# Antibody Fv variants against a NifU C-terminal domain-containing protein

The target is a bacterial NIF system FeS cluster assembly NifU C-terminal domain-containing protein.

Target sequence: MFERVEAVIDHLRPALQSDGGDVELVDVNDGIVTLHLLGACSGCPMSTMTLKMGIERAIKQSVPEILEVIAV

Starting Fv, numbered sequentially along each chain: VH: EVQLVQSGAEVKKPGSSVKVSCKASGYIFSYYGLSWVRQAPGQGLEWMGEILSSFGLTYYAQKFQGRVTITADESTSTAYMELSSLRSEDTAVYYCARDIHFGPEPAYWGQGTLVTVSS VL: NFMLTQPHSVSESPGKTVTISCTRSSGSIGSDGVQWYQQRPGSAPTTVIYRNSQRLSGVPDRFSGSIDSSSNSASLTISGLKTEDEADYYCQSYDSSTDELVFGGGTKLTVL

Predicted structure:
């Protein structure tokens, strides 16, 4: 499970980095993906929308077993 | 510089189909979503759907489900929107727009394509 | 599953400040992001504000976006009005329950 989610994250990472952000996969457990948002995306409303509108959609479409994506 | 250049205006008969193209430049095509938005004369903006071409993901507004098909050709950095079973109320300017990132947040807009449906 | 309601028109004099409201009918405003678009007559829309308050690159800092949770509304504020700001303005948000974009009806700004 972790490796499949990491593959999706690796695909998305260049686009996030081009916009001054980054992402780190922390954990995948019981269908819950935990991410650490870094750089320009960390700790702001923009981080939440990036997570919900881009990252979570991409993860769920490629790994349909995933129920929720959260940021720490 | 992000640029989206759309195909030219079209005049169509009711019951036919139209396919509008949107050629992108100035960015890595697969890194961003691309939305289609239309505007009937004198009216507001209406979202039709989105494509995330690198994942083969498409999303369509419920109103257009079954009539619209959005595709992309990554090798030419070109997106397409095809609308079938045209009616007079489909007369509108059709815009493509590149999203900020992967979410449907239109940021950079094409010039628009007028599609006129008349008998 | 929600609507965004904007005033049909607003007007104000050059050099003054105008605020255009965008009221969400259900659910919390701003939770799914609010975008603002400018459309001058005969032109394609351009994005001014995304994600509630972020200006797109090249947009002057006299344009700002804000959220008022007590009235469940978003606002586009334009200070130092110029005649070139005369346009239609649309708010928009994302409905995660339907995976659709919802646009407001648009507001015609007249600069007199």
């Amino acid at each position: 499970m972790f490796e499949r989610v990491e593959a999706v994250i690796d695909h998305l990472r260049p686009a996030l980095q081009s916009d001054g952000g980054d992402v780190e996969l922390v954990d995948v457990n019981d269908g819950i993906v935990t991410l650490h948002l870094l750089g320009a995306c960390s700790g702001c409303p923009m981080s939440t929308m990036t997570l919900k509108m881009g990252i979570e959609r991409a993860i769920k479409q490629s790994v349909p077993e995933i129920l929720e994506v959260i940021a720490v | 510089e992000v640029q989206l250049v759309q195909s030219g205006a079209e005049v169509k008969k009711p019951g036919s189909s139209v396919k509008v193209s949107c050629k992108a430049s100035g960015y890595i095509f697969s890194y961003y979503g691309l939305s289609w938005v239309r505007q009937a004369p004198g009216q507001g903006l209406e979202w039709m759907g989105e494509i995330l071409s690198s994942f083969g993901l498409t999303y369509y507004a419920q109103k257009f489900q079954g009539r619209v098909t959005i595709t992309a050709d990554e090798s030419t950095s070109t997106a397409y929107m095809e609308l079938s079973s045209l009616r007079s109320e489909d007369t509108a300017v059709y815009y493509c727009a590149r999203d900020i990132h992967f979410g449907p947040e239109p940021a950079y807009w094409g010039q628009g394509t007028l599609v006129t449906v008349s008998s | 599953n929600f609507m965004l309601t904007q005033p049909h028109s607003v007007s104000e004099s050059p050099g003054k400040t105008v605020t255009i409201s965008c009221t969400r009918s259900s659910g919390s405003i701003g939770s799914d992001g609010v975008q603002w678009y400018q459309q001058r007559p005969g032109s394609a829309p351009t994005t001014v504000i995304y994600r509630n308050s972020q200006r797109l690159s090249g947009v002057p800092d006299r344009f700002s976006g804000s959220i008022d949770s007590s009235s469940n509304s978003a606002s586009l504020t334009i200070s130092g009005l110029k005649t070139e700001d005369e346009a239609d303005y649309y708010c928009q948000s994302y409905d995660s329950s339907t995976d659709e974009l919802v646009f407001g009806g648009g507001t015609k700004l007249t600069v007199l």

All structures and binding effects here are computed predictions, not experimental measurements.

## 1. Heavy 57 and 101

The first variant changes heavy L to I at position 57, beside target Q61, and H to G at 101, which hydrogen-bonds to target D19. Predicted binding stays put, and the starting design is retained. Heavy I57 still meets Q61, while glycine loses the hydrogen bond, suggesting that it is dispensable.

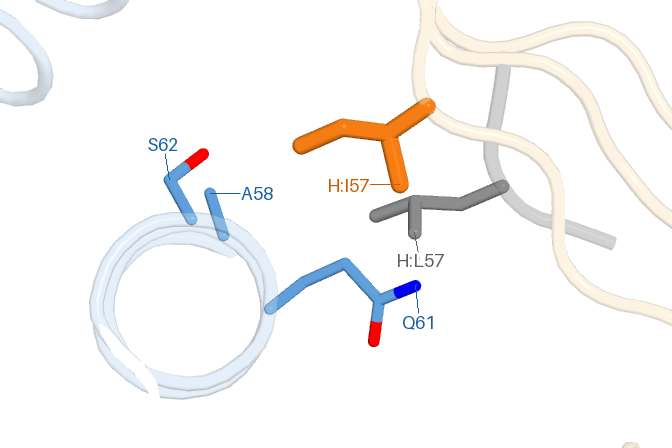
Heavy L to I at position 57 near target Q61, with the old side chain gray, the new orange and target residues blue. These views use one predicted model apiece and draw its polar contacts as dashes; the text follows the consensus of the predictions, so the two can differ.

## 2. Heavy 57, 102 and 103

The heavy substitutions are L to V at position 57 (against target Q61), F to I at 102 (against L12, A15 and G54) and G to F at 103 (grazing M53 and G54). In silico this is an upgrade, and becomes the best design so far.

Heavy V57 keeps Q61, I102 contacts target L12, L51, G54 and I55, and heavy F103 covers target T50, M53 and G54. Light D99 gains a salt bridge to target R57. Fuller hydrophobic packing around G54, which has no side chain, may explain the gain, though no substitution is isolated.

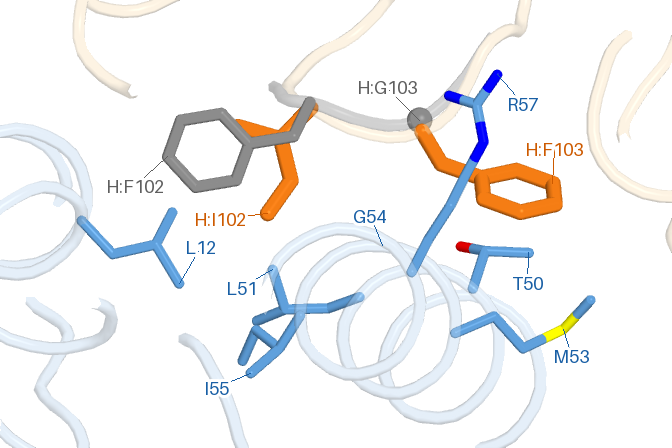
Heavy F to I at position 102 and G to F at 103, near target L12, M53 and G54.

## 3. Heavy 31, 54 and 102

Heavy Y to V at position 31 (contacting target P14, A15 and S18) joins S to Y at 54 (grazing H11) and I to T at 102 (contacting L12, L51, G54 and I55). The Fv is predicted to bind far worse. No reliable pose emerges; polar threonine in a hydrophobic site is one possible cause.

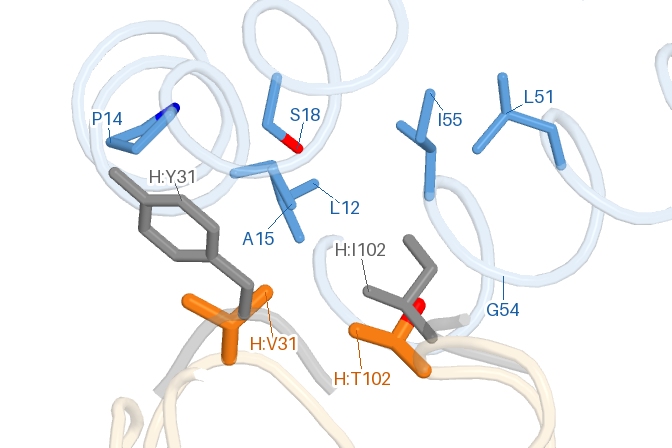
Heavy I to T at position 102 and Y to V at 31, near target L12, P14 and I55.

## 4. Heavy 104

Heavy P to E at position 104 replaces a contact with target R57. The model suggests lower affinity. The pose shifts: glutamate only brushes target M49 and T50, and heavy I102 trades target L12, L51 and G54 for A15 and L16. Proline's rigidity probably helps position CDR-H3.

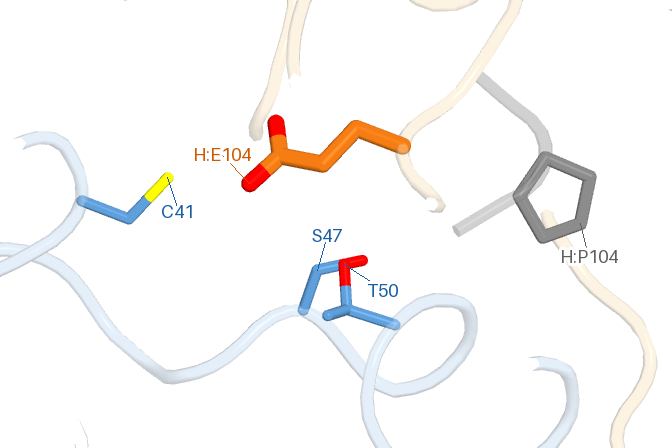
Heavy P to E at position 104 near target S47 and T50, with the old binder overlaid on the new pose.

## 5. Heavy 31 and 101

Heavy Y to N at position 31 (against target P14, A15 and S18) accompanies H to G at 101 (against L16). Computed binding holds level, and neither is kept. Asparagine retains P14 and A15, while glycine makes no lasting contact, so neither original ring appears essential.

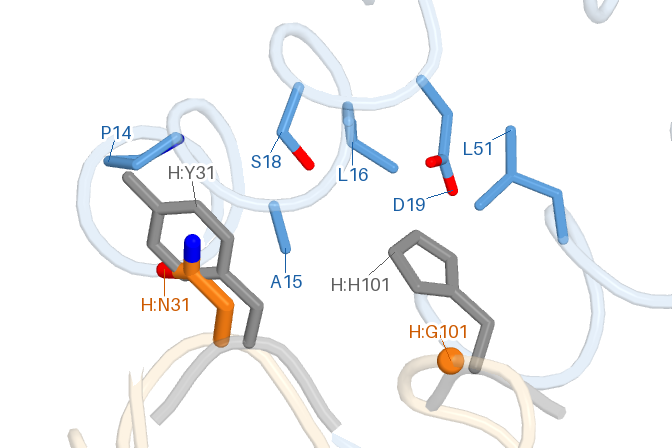
Heavy Y to N at position 31 and H to G at 101, near target P14, A15 and L16.

## 6. Heavy 55 and 59, light 30

This variant combines heavy F to L at position 55 (on target V8, H11, L12 and A58), heavy Y to D at 59 (on R57 and Q61) and light G to V at 30 (grazing M46). In silico it is a wash and is set aside. Leucine loses A58, and valine remains peripheral. Aspartate forms a salt bridge with target R57 as light D99 loses its own, possibly an even exchange.

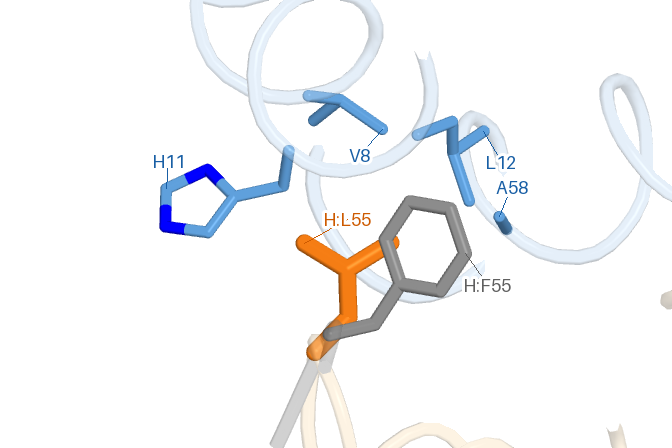
Heavy F to L at position 55, near target V8, H11 and L12.

## 7. Heavy 102, light 52

Heavy I to L at position 102 (on target L12, L51, G54 and I55) is paired with light N to Y at 52 (grazing M46). The modelled Fv ends up binding far worse. Without a dependable pose, contacts cannot distinguish altered branching from added aromatic bulk as the cause.

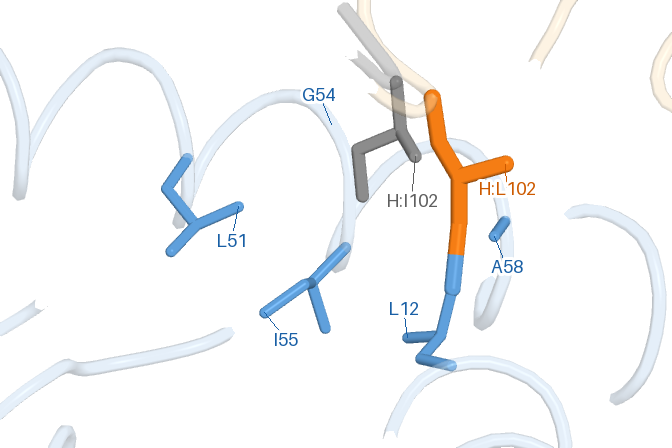
Heavy I to L at position 102, near target L12, L51 and I55.

## 8. Heavy 102 and 103

The same heavy I to L at position 102 now accompanies F to W at 103, which covers target T50, M53 and G54. The model puts affinity far lower and finds no trustworthy pose. Both variants with leucine here fare badly, suggesting that the site needs isoleucine's shape, although leucine is never tested alone.

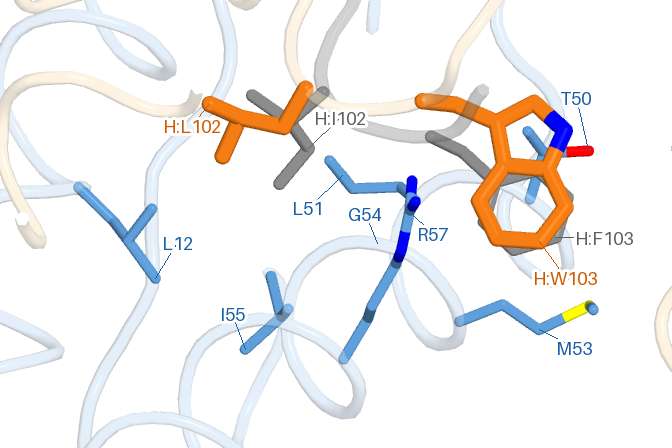
Heavy I to L at position 102 and F to W at 103, near target L12, M53 and G54.

## 9. Heavy 104

Heavy P to D at position 104 removes the ring lying against target R57. Predicted binding goes down. Aspartate hydrogen-bonds to target S47 in a different pose. As with glutamate, lost rigidity or added charge may be responsible.

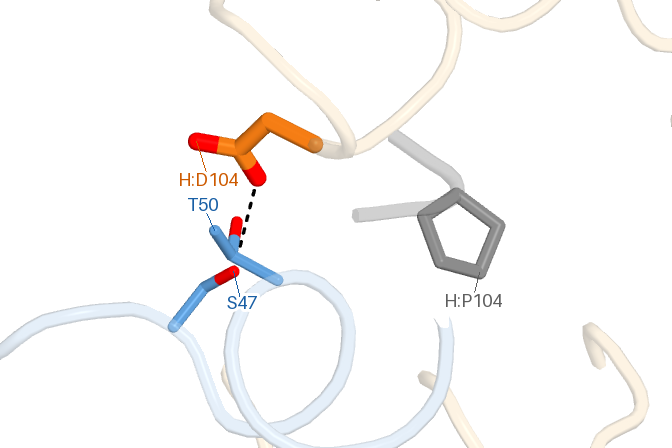
Heavy P to D at position 104 near target S47 and T50, with the old binder overlaid on the new pose.

## 10. Heavy 31 and 105

Heavy Y to Q at position 31 (touching target P14, A15 and S18) comes with E to T at 105 (touching T50). Computationally, this is a severe downgrade, with no reliable pose to explain it. The earlier tolerance of asparagine at 31 points tentatively to position 105.

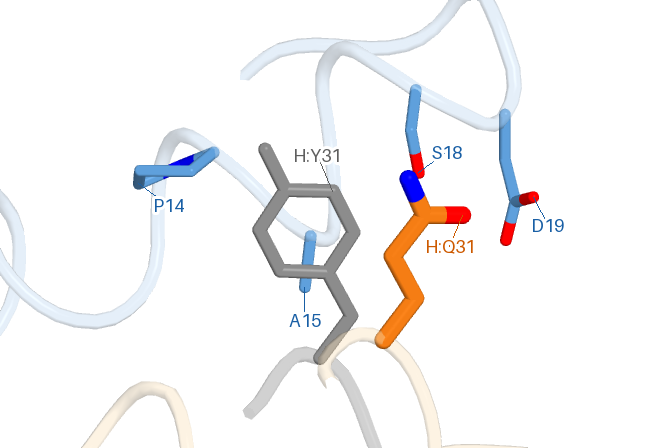
Heavy Y to Q at position 31, near target P14, A15 and S18.

## 11. Heavy 103, light 94

The substitutions are heavy F to W at position 103 (on target T50, M53 and G54) and light Y to V at 94 (on M53 and R57). The Fv is expected to bind worse. Tryptophan adds R57, but valine makes no stable contact, and light R51 loses its hydrogen bond to target S47. Crowding by tryptophan or loss of tyrosine packing could each contribute.

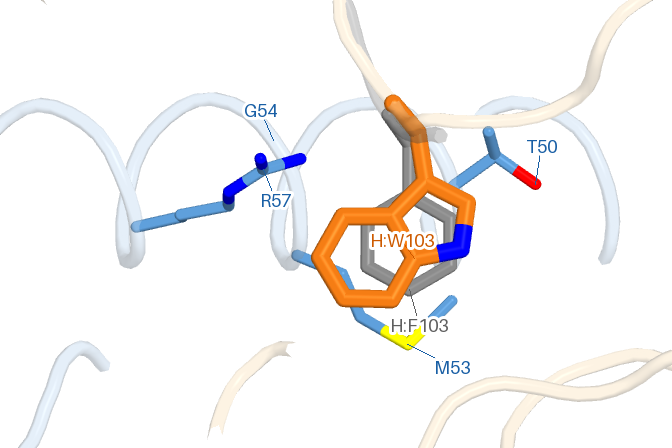
Heavy F to W at position 103, near target T50, M53 and R57.

## 12. Heavy 57, light 51

Heavy V to L at position 57 (against target Q61) joins light R to S at 51, where arginine contacts target M46 and hydrogen-bonds to S47 and T50. The model suggests higher affinity, and both carry forward. Leucine additionally reaches target A58, while serine keeps the T50 bond. Heavy E105 gains a hydrogen bond to target T50, and light Y50 to the target P45 backbone. Either leucine's reach or these bonds could account for the improvement.

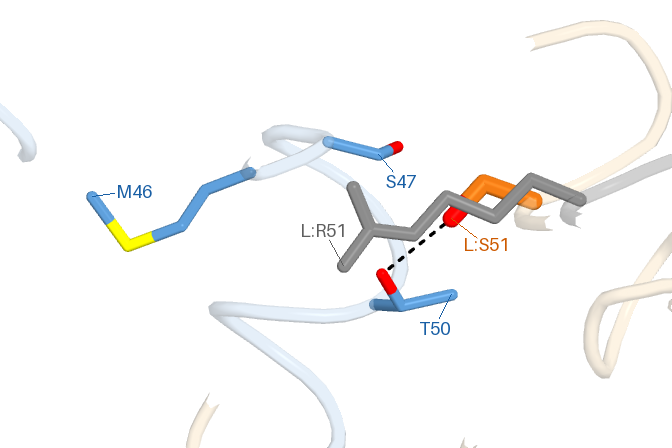
Light R to S at position 51, near target M46, S47 and T50.

## 13. Heavy 55, light 51

Heavy F to L at position 55 (on target V8, H11, L12 and A58) accompanies light S to R at 51 (bonded to T50). Predicted binding goes up, making this the best design so far. Leucine gives up A58, while arginine recovers target M46 and S47. Since leucine appears in neutral variant 6 and serine in improved variant 12, the benefit may depend on the combination.

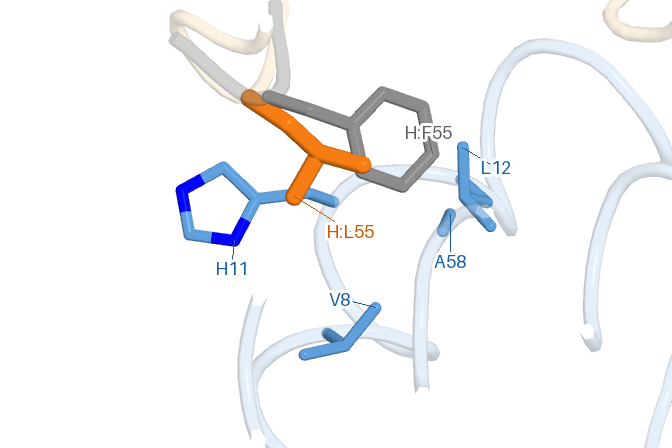
Heavy F to L at position 55, near target V8, L12 and A58.

## 14. Heavy 57

Heavy L to I at position 57 alters the side chain against target A58 and Q61. In silico the change looks neutral, and leucine stays. Isoleucine keeps both contacts, so branching seems to matter little here.

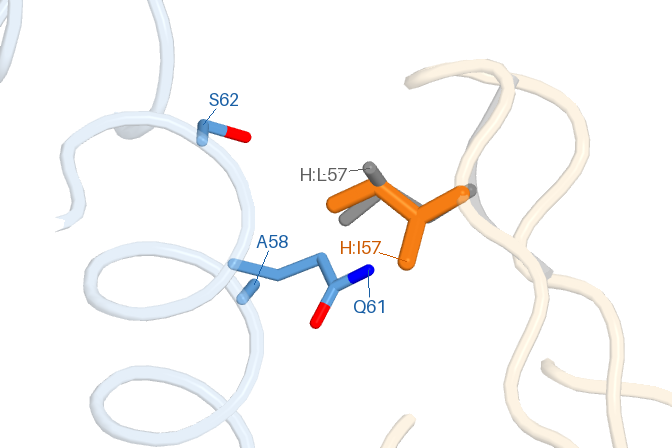
Heavy L to I at position 57, near target A58 and Q61.

## 15. Heavy 55 and 106

Heavy L to I at position 55 (on target V8, H11 and L12) comes with P to F at 106, which has no persistent target contact. The modelled Fv binds far worse. No credible pose is available to explain this; poor fit at 55 or a distorted CDR-H3 is plausible.

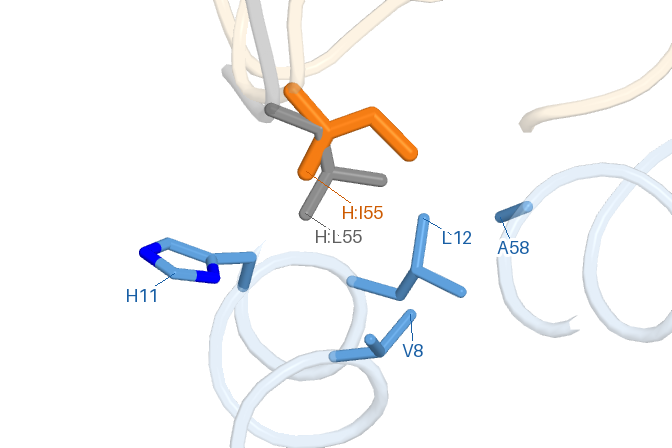
Heavy L to I at position 55, near target V8, H11 and L12.

## 16. Light 33

Light G to P at position 33 replaces a residue that just brushes target M46. The model puts affinity higher, and proline is carried forward. Its ring rests against target T50 and M53, probably adding nonpolar contact while stiffening CDR-L1.

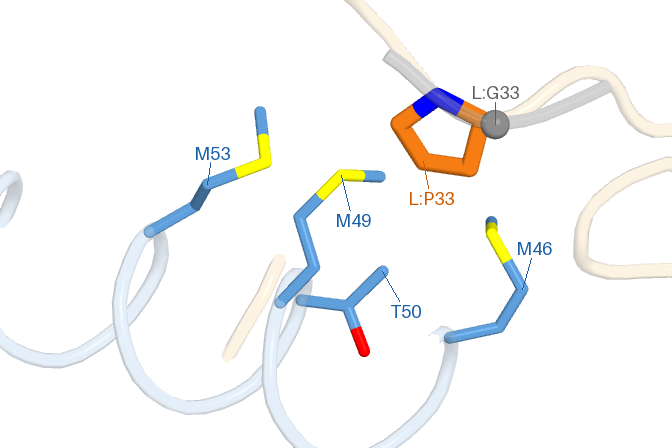
Light G to P at position 33, near target T50 and M53.

## 17. Heavy 54 and 57

Heavy S to N at position 54 (grazing target H11 and L12) joins L to K at 57 (on A58 and Q61). Computed binding falls. Asparagine stays marginal, and lysine hydrogen-bonds to target S62 but leaves A58. Heavy L55 and I102 lose target V8 and I55, respectively. New polar contacts apparently fail to repay the lost hydrophobic packing.

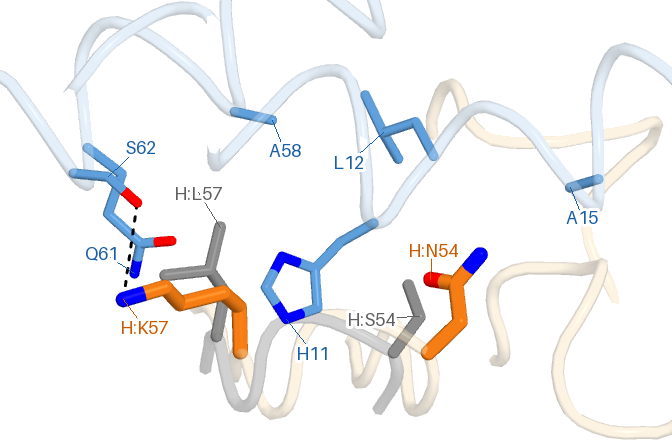
Heavy S to N at position 54 and L to K at 57, near target H11, Q61 and S62.

## 18. Heavy 50, light 33

Heavy E to Q at position 50 (salt-bridged to target R57) accompanies light P to M at 33 (on T50 and M53). In silico the result is about even, and neither is adopted. Glutamine hydrogen-bonds to R57 and methionine moves to target M46 and M49, perhaps replacing what is lost.

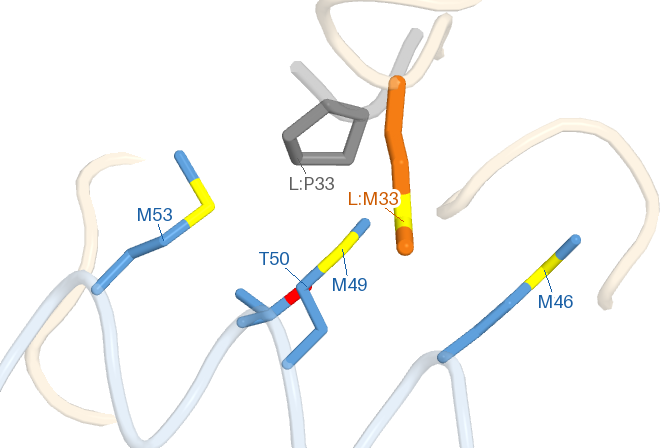
Light P to M at position 33, near target M46, M49 and M53.

## Final design and target preferences

The overall best is variant 16: VH: EVQLVQSGAEVKKPGSSVKVSCKASGYIFSYYGLSWVRQAPGQGLEWMGEILSSLGLTYYAQKFQGRVTITADESTSTAYMELSSLRSEDTAVYYCARDIHIFPEPAYWGQGTLVTVSS VL: NFMLTQPHSVSESPGKTVTISCTRSSGSIGSDPVQWYQQRPGSAPTTVIYRNSQRLSGVPDRFSGSIDSSSNSASLTISGLKTEDEADYYCQSYDSSTDELVFGGGTKLTVL

It is predicted to bind far better than the start. It carries heavy F to L at position 55, F to I at 102 and G to F at 103, plus light G to P at 33.

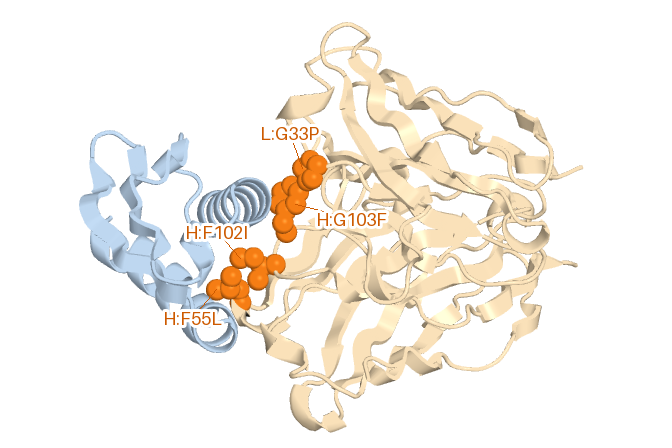
The final complex, with the target pale blue, the binder pale orange and side chains differing from the start as orange spheres.

The predictions favor closely fitted hydrophobic side chains on the target helices: heavy I102 against L12, L51 and I55, and heavy F103 and light P33 over T50 and M53. Heavy L55 covers target V8, H11 and L12, and leucine or isoleucine at heavy 57 suits target A58 and Q61. Around these, light R51 hydrogen-bonds to target S47 and T50, while heavy E50 and light D99 pair with target R57, although these polar contacts appear more negotiable.

The predictions disfavor acidic replacements for heavy P104. Less certainly, because the substitutions come in combinations, they argue against leucine or threonine at heavy 102, tryptophan at heavy 103, lysine at heavy 57, and replacing heavy E105, heavy P106 or light Y94.